Designing an antibody Fv against Gar1

Target, the H/ACA RNA-protein complex protein Gar1 from Methanosarcinales: MKTLGTVLHTSSHKNLIVRGDENKKTLLPRMNNVVFNRKMKKLGKVNDVFGPVDHPYFSVRLYQNVANEELLNLKHKHVYVK

Starting antibody Fv: VH: EVQLVQSGAEVKKPGASVKVSCKASGYTFTSYTMHWVRQAPGQGLEWIGGIYPGKGKTIYRRKFQGRVTMTADTSTSTVYMELSSLRSEDTAVYYCARRFYPSFDYWGQGTLVTVSS VL: DVQVTQSPSSLSASVGDRVTITCRSSQSKNLELAKYMISWYLHKPGKAPQLLIYEGSTRASGVPDRFSGSGSGTDFTLTISSLQPEDFATYYCMQANKDRYTFGQGTKVEIK

A model of the two together, with the target as the first chain:
Amino acid sequence: MKTLGTVLHTSSHKNLIVRGDENKKTLLPRMNNVVFNRKMKKLGKVNDVFGPVDHPYFSVRLYQNVANEELLNLKHKHVYVK
Amino acid sequence: EVQLVQSGAEVKKPGASVKVSCKASGYTFTSYTMHWVRQAPGQGLEWIGGIYPGKGKTIYRRKFQGRVTMTADTSTSTVYMELSSLRSEDTAVYYCARRFYPSFDYWGQGTLVTVSS
Amino acid sequence: DVQVTQSPSSLSASVGDRVTITCRSSQSKNLELAKYMISWYLHKPGKAPQLLIYEGSTRASGVPDRFSGSGSGTDFTLTISSLQPEDFATYYCMQANKDRYTFGQGTKVEIK
């Protein structure tokens, strides 16, 4: 598991807004990569990538089965990709 | 502790070139891109371009493409901006600024460049 | 490229006033991410610009809590809750668009 980044916000449309890791040498996650919490639970898929290669931002489309309480607990936490 | 110290004021004639320096200290120079922003008298801030010092990759605002060159010397932790074919409207204070994406967190003191005949 | 328009261009205010400055982006894509690309700067003649707010609403280190940033979509706001003598300056918003940057035209805040 590699760190995708830190959760900044959950949008009203059930997207996570994630600030990417500042590791400039890491390959960027591809669209539709699956995103996990630290307990290896699937949260959703990368929906959009924005910003320069060395400071990417991500939108993650959440799966319908991710509970609202779980979303609130993700703020300021790391999320991961394979 | 981060400091950006720029070279002194310049007076140039139209058609000349100017090269402004920005010496960085207090951080790992190659870990941040360095950008240049200017302000002409009575005008707002205008982004010119930036450089990644580690690899020398540059990006320039289209308006300056072909007239601006940015370079970096990692041995002295210094960035340079050269603007050629100077015109009176290039009279401005030129700032270097360190990028902390998506913002500029530290700025040099500014360098006044005056272009007059 | 992205256009960024500030309002008002200038205003007169007294110490203690609440001041609101707005910034509007022409960006039509990536609107959920757009607000995180906004930063605000204070600029006084003869001084370097100073970062106040980045990622839309995060205060830079050492910036007093009377400064706040907000907004969503294409509309963003800097608020100064109680204007102080040192706050008379010109304020700029800036939007990052990938590796390019656009400043608003500035808002001059003058003493009444």

The site spanned several Gar1 strands and the loop from Gly51 to His55. Target Ile17, Phe50 and Tyr57 offered a hydrophobic surface, bordered by charged Arg19, Asp48 and Asp54. Numbering runs sequentially along each chain, without an antibody scheme. All structures and binding effects described here were computed by a prediction model, not measured in a laboratory.

1. The first candidate combined heavy-chain Y52N with light-chain Y36Q. Tyr52 had no steady target contact, while Tyr36 in CDR-L1 lay against target Leu8, His9 and Ile17. The pair was expected to reduce affinity relative to the starting design, which remained the baseline. No reliable pose emerged. Lost aromatic packing was a plausible cause, although the mutations were not separated.

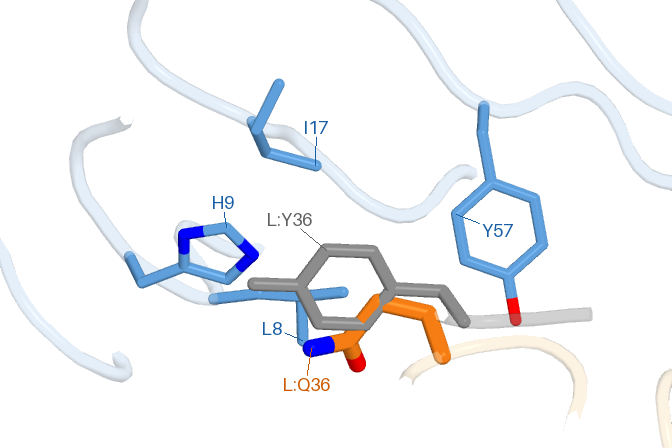
Light-chain Y36Q near target Leu8, His9, Ile17 and Tyr57, with the old side chain gray, the new one orange and target residues blue. Dashes in these pictures mark polar contacts in a single prediction; some don't hold up in repeat predictions, and the text doesn't count them.

2. Light-chain E55R reversed a CDR-L2 charge that formed a salt bridge with target Arg19 and a hydrogen bond to target Tyr57. This mutation was expected to reduce affinity. The antibody could not be placed with confidence, probably because a positive side chain now faced another arginine.

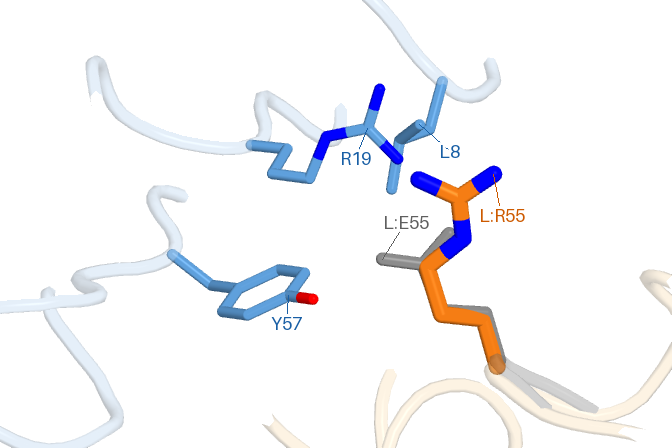
Light-chain E55R, overlaid on the baseline pose, with target Leu8, Arg19 and Tyr57.

3. Heavy-chain Y52Q and P102F replaced a tyrosine without a steady partner and a CDR-H3 proline that grazed target Tyr57. Reduced affinity was the predicted result. The pose was uncertain, so contacts offered no explanation, though phenylalanine may have crowded the site or reshaped the loop.

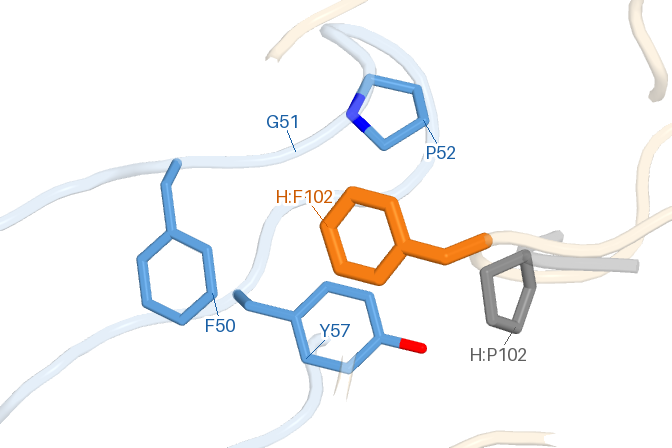
Heavy-chain P102F beside target Phe50, Gly51, Pro52 and Tyr57.

4. Light-chain E32Y and D99I came together. Glu32 rested on target Asn15 and hydrogen-bonded to it and to target Ser11, while Asp99 only brushed target Pro52. The candidate was expected to reduce affinity, and its binding mode was unresolved. Losing the glutamate's hydrogen bonds may have contributed.

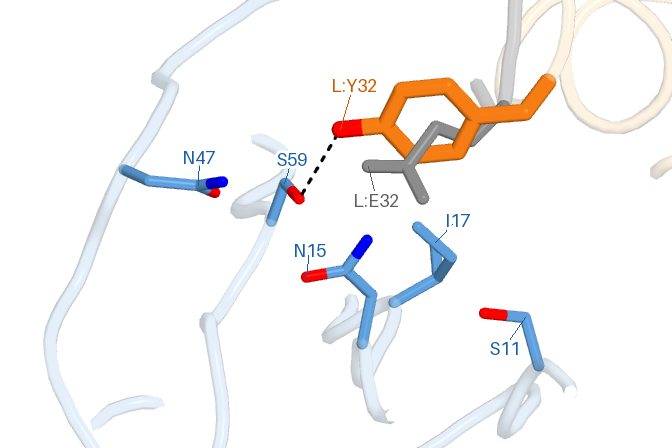
Light-chain E32Y with target Ser11, Asn15, Ile17, Asn47 and Ser59.

5. Heavy-chain T33L changed a residue with no consistent contact, and light-chain Y36R replaced the ring covering target Leu8, His9 and Ile17. Together they were expected to reduce affinity. No dependable complex was modelled; a flexible, charged arginine may have suited that partly hydrophobic patch poorly.

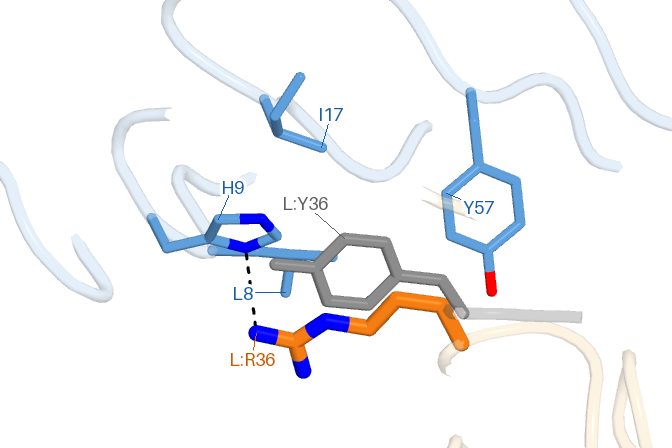
Light-chain Y36R near target Leu8, His9, Ile17 and Tyr57.

6. Heavy-chain R99E put an acid in place of the CDR-H3 arginine that formed a salt bridge with target Asp54. The reversal was expected to reduce affinity, leaving the starting design as the baseline. The model found no convincing pose, consistent with attraction turning into repulsion between two carboxylates.

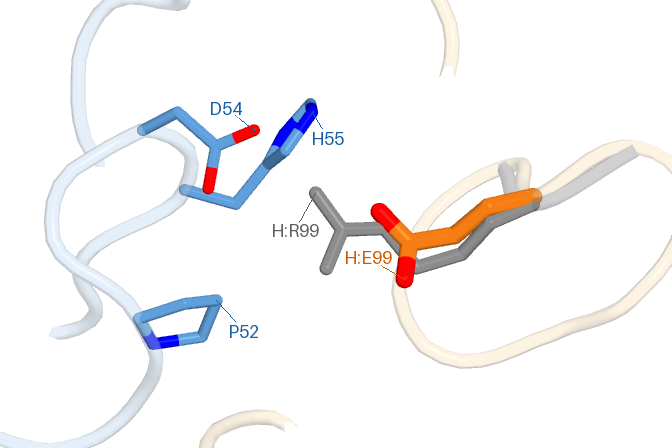
Heavy-chain R99E, overlaid on the baseline pose, with target Pro52, Asp54 and His55.

7. Light-chain L33I and K35R were both conservative CDR-L1 mutations. Leu33 sat against target Ile17 and Phe50, and Lys35 just reached target His9. The pair was expected to enhance affinity and was carried forward. Ile33 met target Phe50 and Tyr57, while Arg35 still only grazed His9. Light-chain Tyr36 gained a hydrogen bond to target His9, but light-chain Asn30 lost its bond to target Asp48, and light-chain Met37 left Phe50. These mixed changes did not reveal which mutation helped.

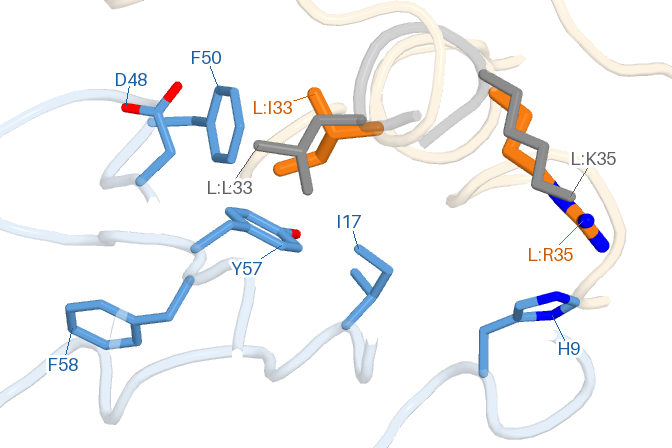
Light-chain L33I and K35R with target His9, Ile17, Asp48, Phe50, Tyr57 and Phe58.

8. Light-chain A96L enlarged a CDR-L3 alanine that made no steady contact with Gar1. It was expected to reduce affinity greatly against the new baseline. No trustworthy pose remained to explain this, but the position may have had little room for leucine.

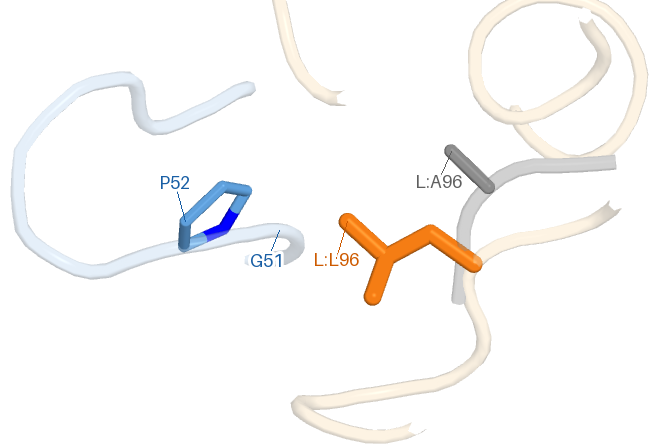
Light-chain A96L near target Gly51 and Pro52.

9. Heavy-chain P102T was paired with light-chain N97S. Pro102 lightly touched target Tyr57, and Asn97 had no regular partner. Expected to enhance affinity, this candidate became the baseline. Thr102 packed against target Pro52 and Tyr57, and Ser97 brushed target Gly51 and Pro52. Heavy-chain Arg99 also reached Pro52, heavy-chain Tyr101 traded target Pro52 and Tyr57 for Arg19, and light-chain Asn30 regained its hydrogen bond to target Asp48. Replacing proline may have let CDR-H3 settle better, although neither mutation was tested alone.

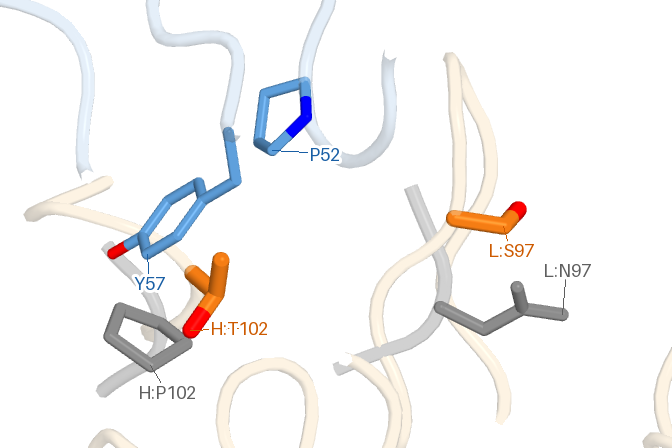
Heavy-chain P102T and light-chain N97S beside target Pro52 and Tyr57.

10. Light-chain Y36L and M37D altered adjacent residues. Tyr36 now covered target Leu8, Ile17 and Tyr57, and Met37 lay against target Gly51 and Tyr57. A large reduction in affinity was expected, and the complex had no reliable arrangement. Removing a ring while bringing a charge onto a hydrophobic surface probably disrupted packing.

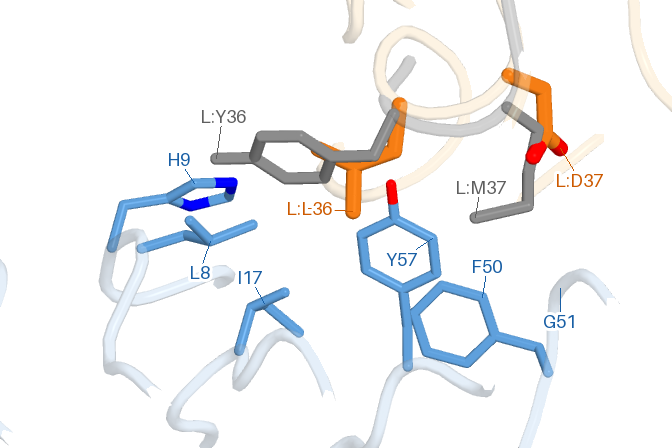
Light-chain Y36L and M37D with target Leu8, His9, Ile17, Phe50, Gly51 and Tyr57.

11. Light-chain I33L returned leucine to a position where isoleucine touched target Ile17, Phe50 and Ser59. The reversion was expected to enhance affinity and joined the baseline. Leu33 kept those partners and added target Asp48, Val49, Tyr57 and Phe58, while light-chain Glu32 gained a hydrogen bond to target Ser59. Leucine branches farther from the backbone and apparently fitted the strands better in this background. That hinted, without proof, that K35R had supplied the gain in candidate 7.

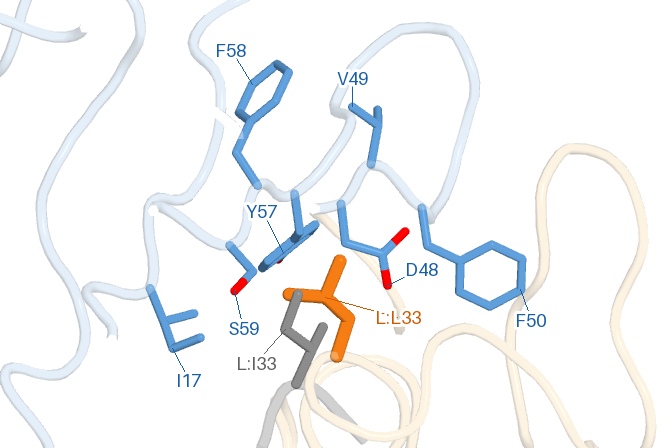
Light-chain I33L among target Ile17, Asp48, Val49, Phe50, Tyr57, Phe58 and Ser59.

12. Light-chain A96L was tried on this updated baseline, where Ala96 skimmed target Phe50. It was again expected to reduce affinity, though less severely. Leu96 packed against target Gly51 and Pro52. Light-chain Asp99 gained a hydrogen bond to the backbone of target Val53, but light-chain Lys98 lost its backbone-to-backbone bond there. The added bulk probably displaced CDR-L3, costing more than the new contacts returned.

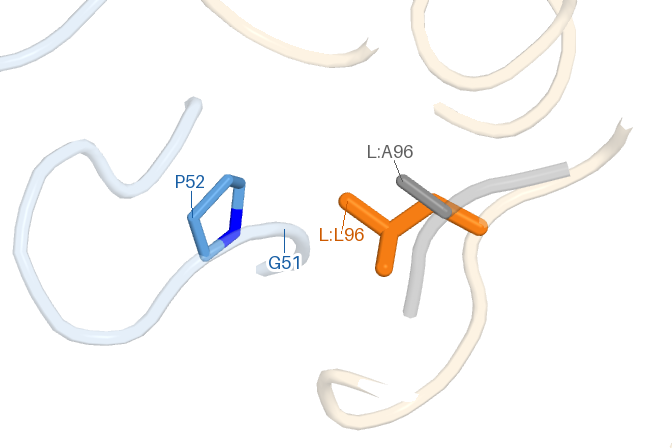
Light-chain A96L beside target Gly51 and Pro52.

13. Light-chain N30I and E32Y replaced two polar residues. Asn30 hydrogen-bonded to target Asp48 and rested on it and Phe50, while Glu32 bonded to target Asn15 and Ser59. The mutations were expected to reduce affinity sharply. Both new side chains made only glancing contacts, and light-chain Leu33 lost its packing with target Val49 and Tyr57. The hydrogen bonds had probably helped seat CDR-L1 as a whole.

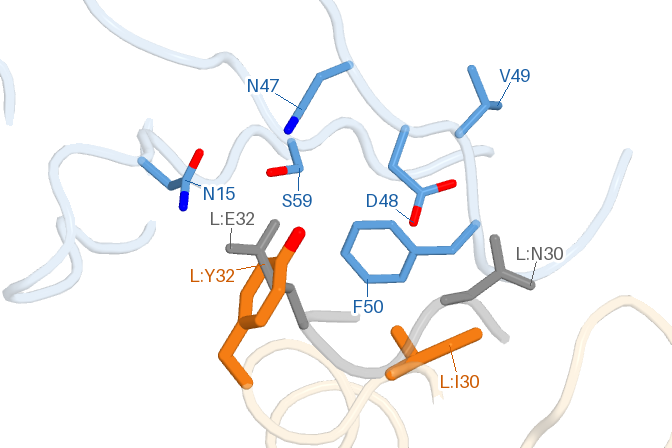
Light-chain N30I and E32Y with target Asn15, Asn47, Asp48, Val49, Phe50 and Ser59.

14. Heavy-chain Y101F and light-chain Y36H exchanged tyrosines for other rings. Tyr101 contacted target Arg19 and His55, and Tyr36 contacted target Leu8, Ile17 and Tyr57. This candidate was expected to reduce affinity substantially. Phe101 kept the same partners, whereas His36 lost Leu8 and, like light-chain Arg35, hydrogen-bonded to target His9. Either histidine's smaller, more polar ring or the missing Tyr101 hydroxyl could have outweighed those new bonds.

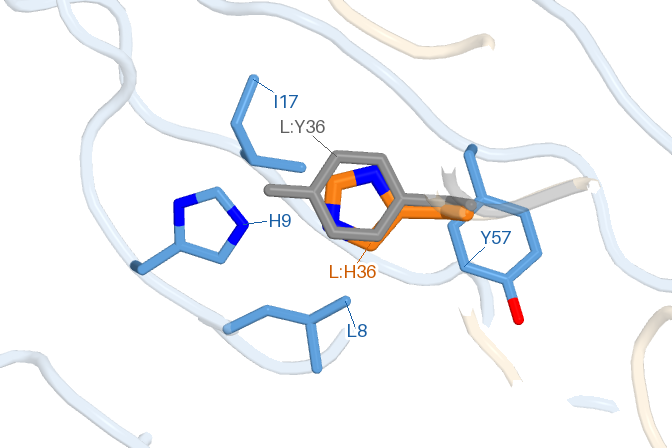
Light-chain Y36H near target Leu8, His9, Ile17 and Tyr57.

15. Light-chain A34I enlarged a CDR-L1 residue with no stable target contact. The mutation was expected to enhance affinity and was kept in the baseline. Ile34 also stayed off the target, although light-chain Ser97 gained packing against target Phe50. Direct contacts did not explain the result; isoleucine may have supported the loop's shape.

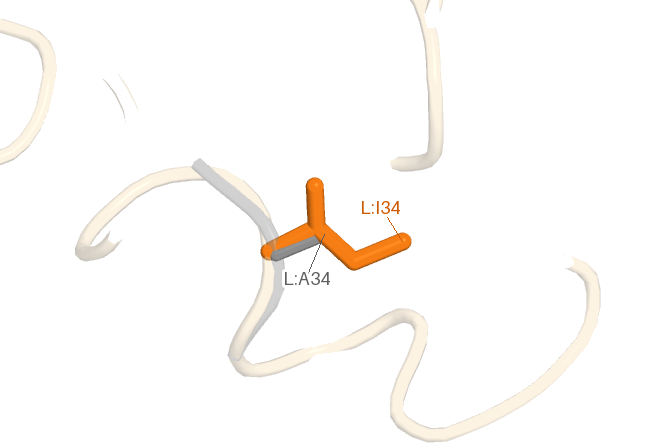
Light-chain A34I, with no target residue close enough to be drawn.

16. Heavy-chain R99I and light-chain E55Y each removed a charge. Arg99 paired with target Asp54 and leaned on target Pro52, while Glu55 held target Arg19 by a salt bridge and target Tyr57 by a hydrogen bond. Greatly reduced affinity was expected. The pose became uncertain, plausibly because neither neutral replacement could sustain a salt bridge.

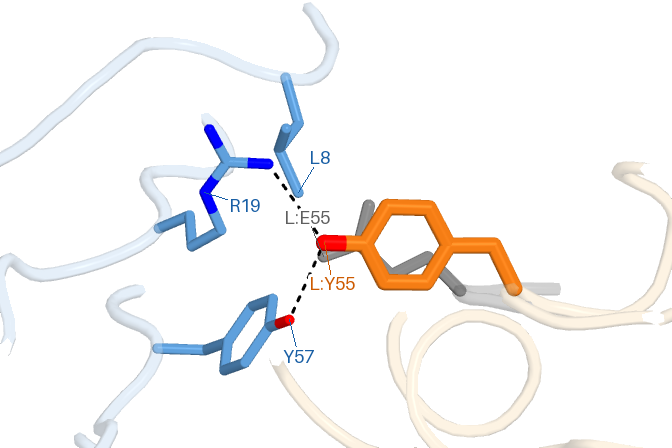
Light-chain E55Y with target Leu8, Arg19 and Tyr57.

17. Light-chain N30R replaced the asparagine that hydrogen-bonded to target Asp48 and packed against it and Phe50. It was expected to reduce affinity by a wide margin. Arg30 did form a salt bridge with Asp48, but it no longer lay on Phe50. Light-chain Gln27, Glu32 and Leu33 also lost interactions with target Phe50, Ser59 and Ile17, respectively. The longer side chain seemed to unseat the loop despite its complementary charge.

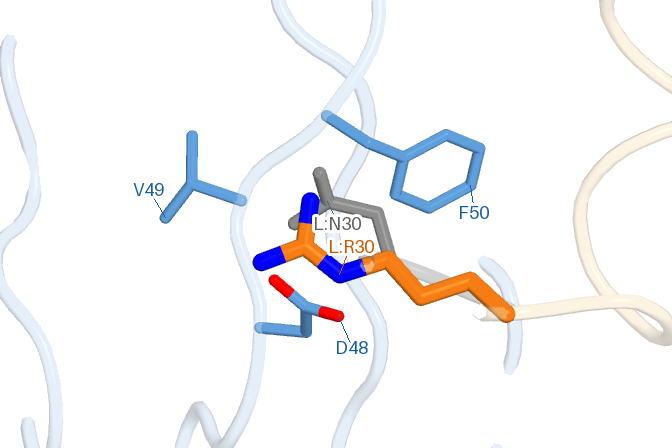
Light-chain N30R beside target Asp48, Val49 and Phe50.

The best design overall was candidate 15: VH: EVQLVQSGAEVKKPGASVKVSCKASGYTFTSYTMHWVRQAPGQGLEWIGGIYPGKGKTIYRRKFQGRVTMTADTSTSTVYMELSSLRSEDTAVYYCARRFYTSFDYWGQGTLVTVSS VL: DVQVTQSPSSLSASVGDRVTITCRSSQSKNLELIRYMISWYLHKPGKAPQLLIYEGSTRASGVPDRFSGSGSGTDFTLTISSLQPEDFATYYCMQASKDRYTFGQGTKVEIK

It carried heavy-chain P102T and light-chain A34I, K35R and N97S, with light-chain Leu33 restored. Together these mutations were expected to enhance affinity greatly over the start, and the interface was modelled with confidence.

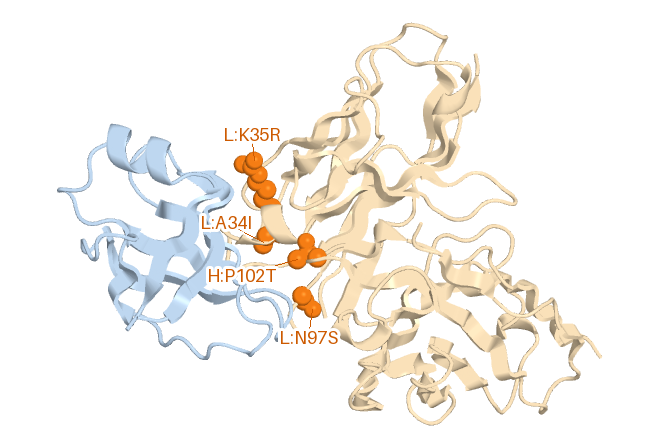
The final complex, with Gar1 pale blue, the antibody pale orange and side chains that differ from the start as orange spheres.

Against Gar1, the predictions favored a hydrophobic CDR-L1 center held by polar neighbors. Light-chain Leu33, Tyr36 and Met37 covered the surface around target Ile17, Phe50 and Tyr57, with leucine preferred to isoleucine in the direct comparison. Compact light-chain Asn30 hydrogen-bonded to target Asp48, and light-chain Glu32 to target Asn15 and Ser59. The predictions also favored an acid at light-chain 55 facing target Arg19 and a base at heavy-chain 99 facing target Asp54. Small polar residues at heavy-chain 102 and light-chain 97 were favored as a pair, and isoleucine at light-chain 34 appeared to help indirectly.

The predictions argued against reversing either salt-bridge charge, placing leucine at light-chain 96 or lengthening light-chain 30 to arginine. Every replacement of light-chain Tyr36 or Glu32 also fared worse, though always alongside another mutation. A new hydrogen bond or salt bridge was not enough by itself to raise predicted affinity.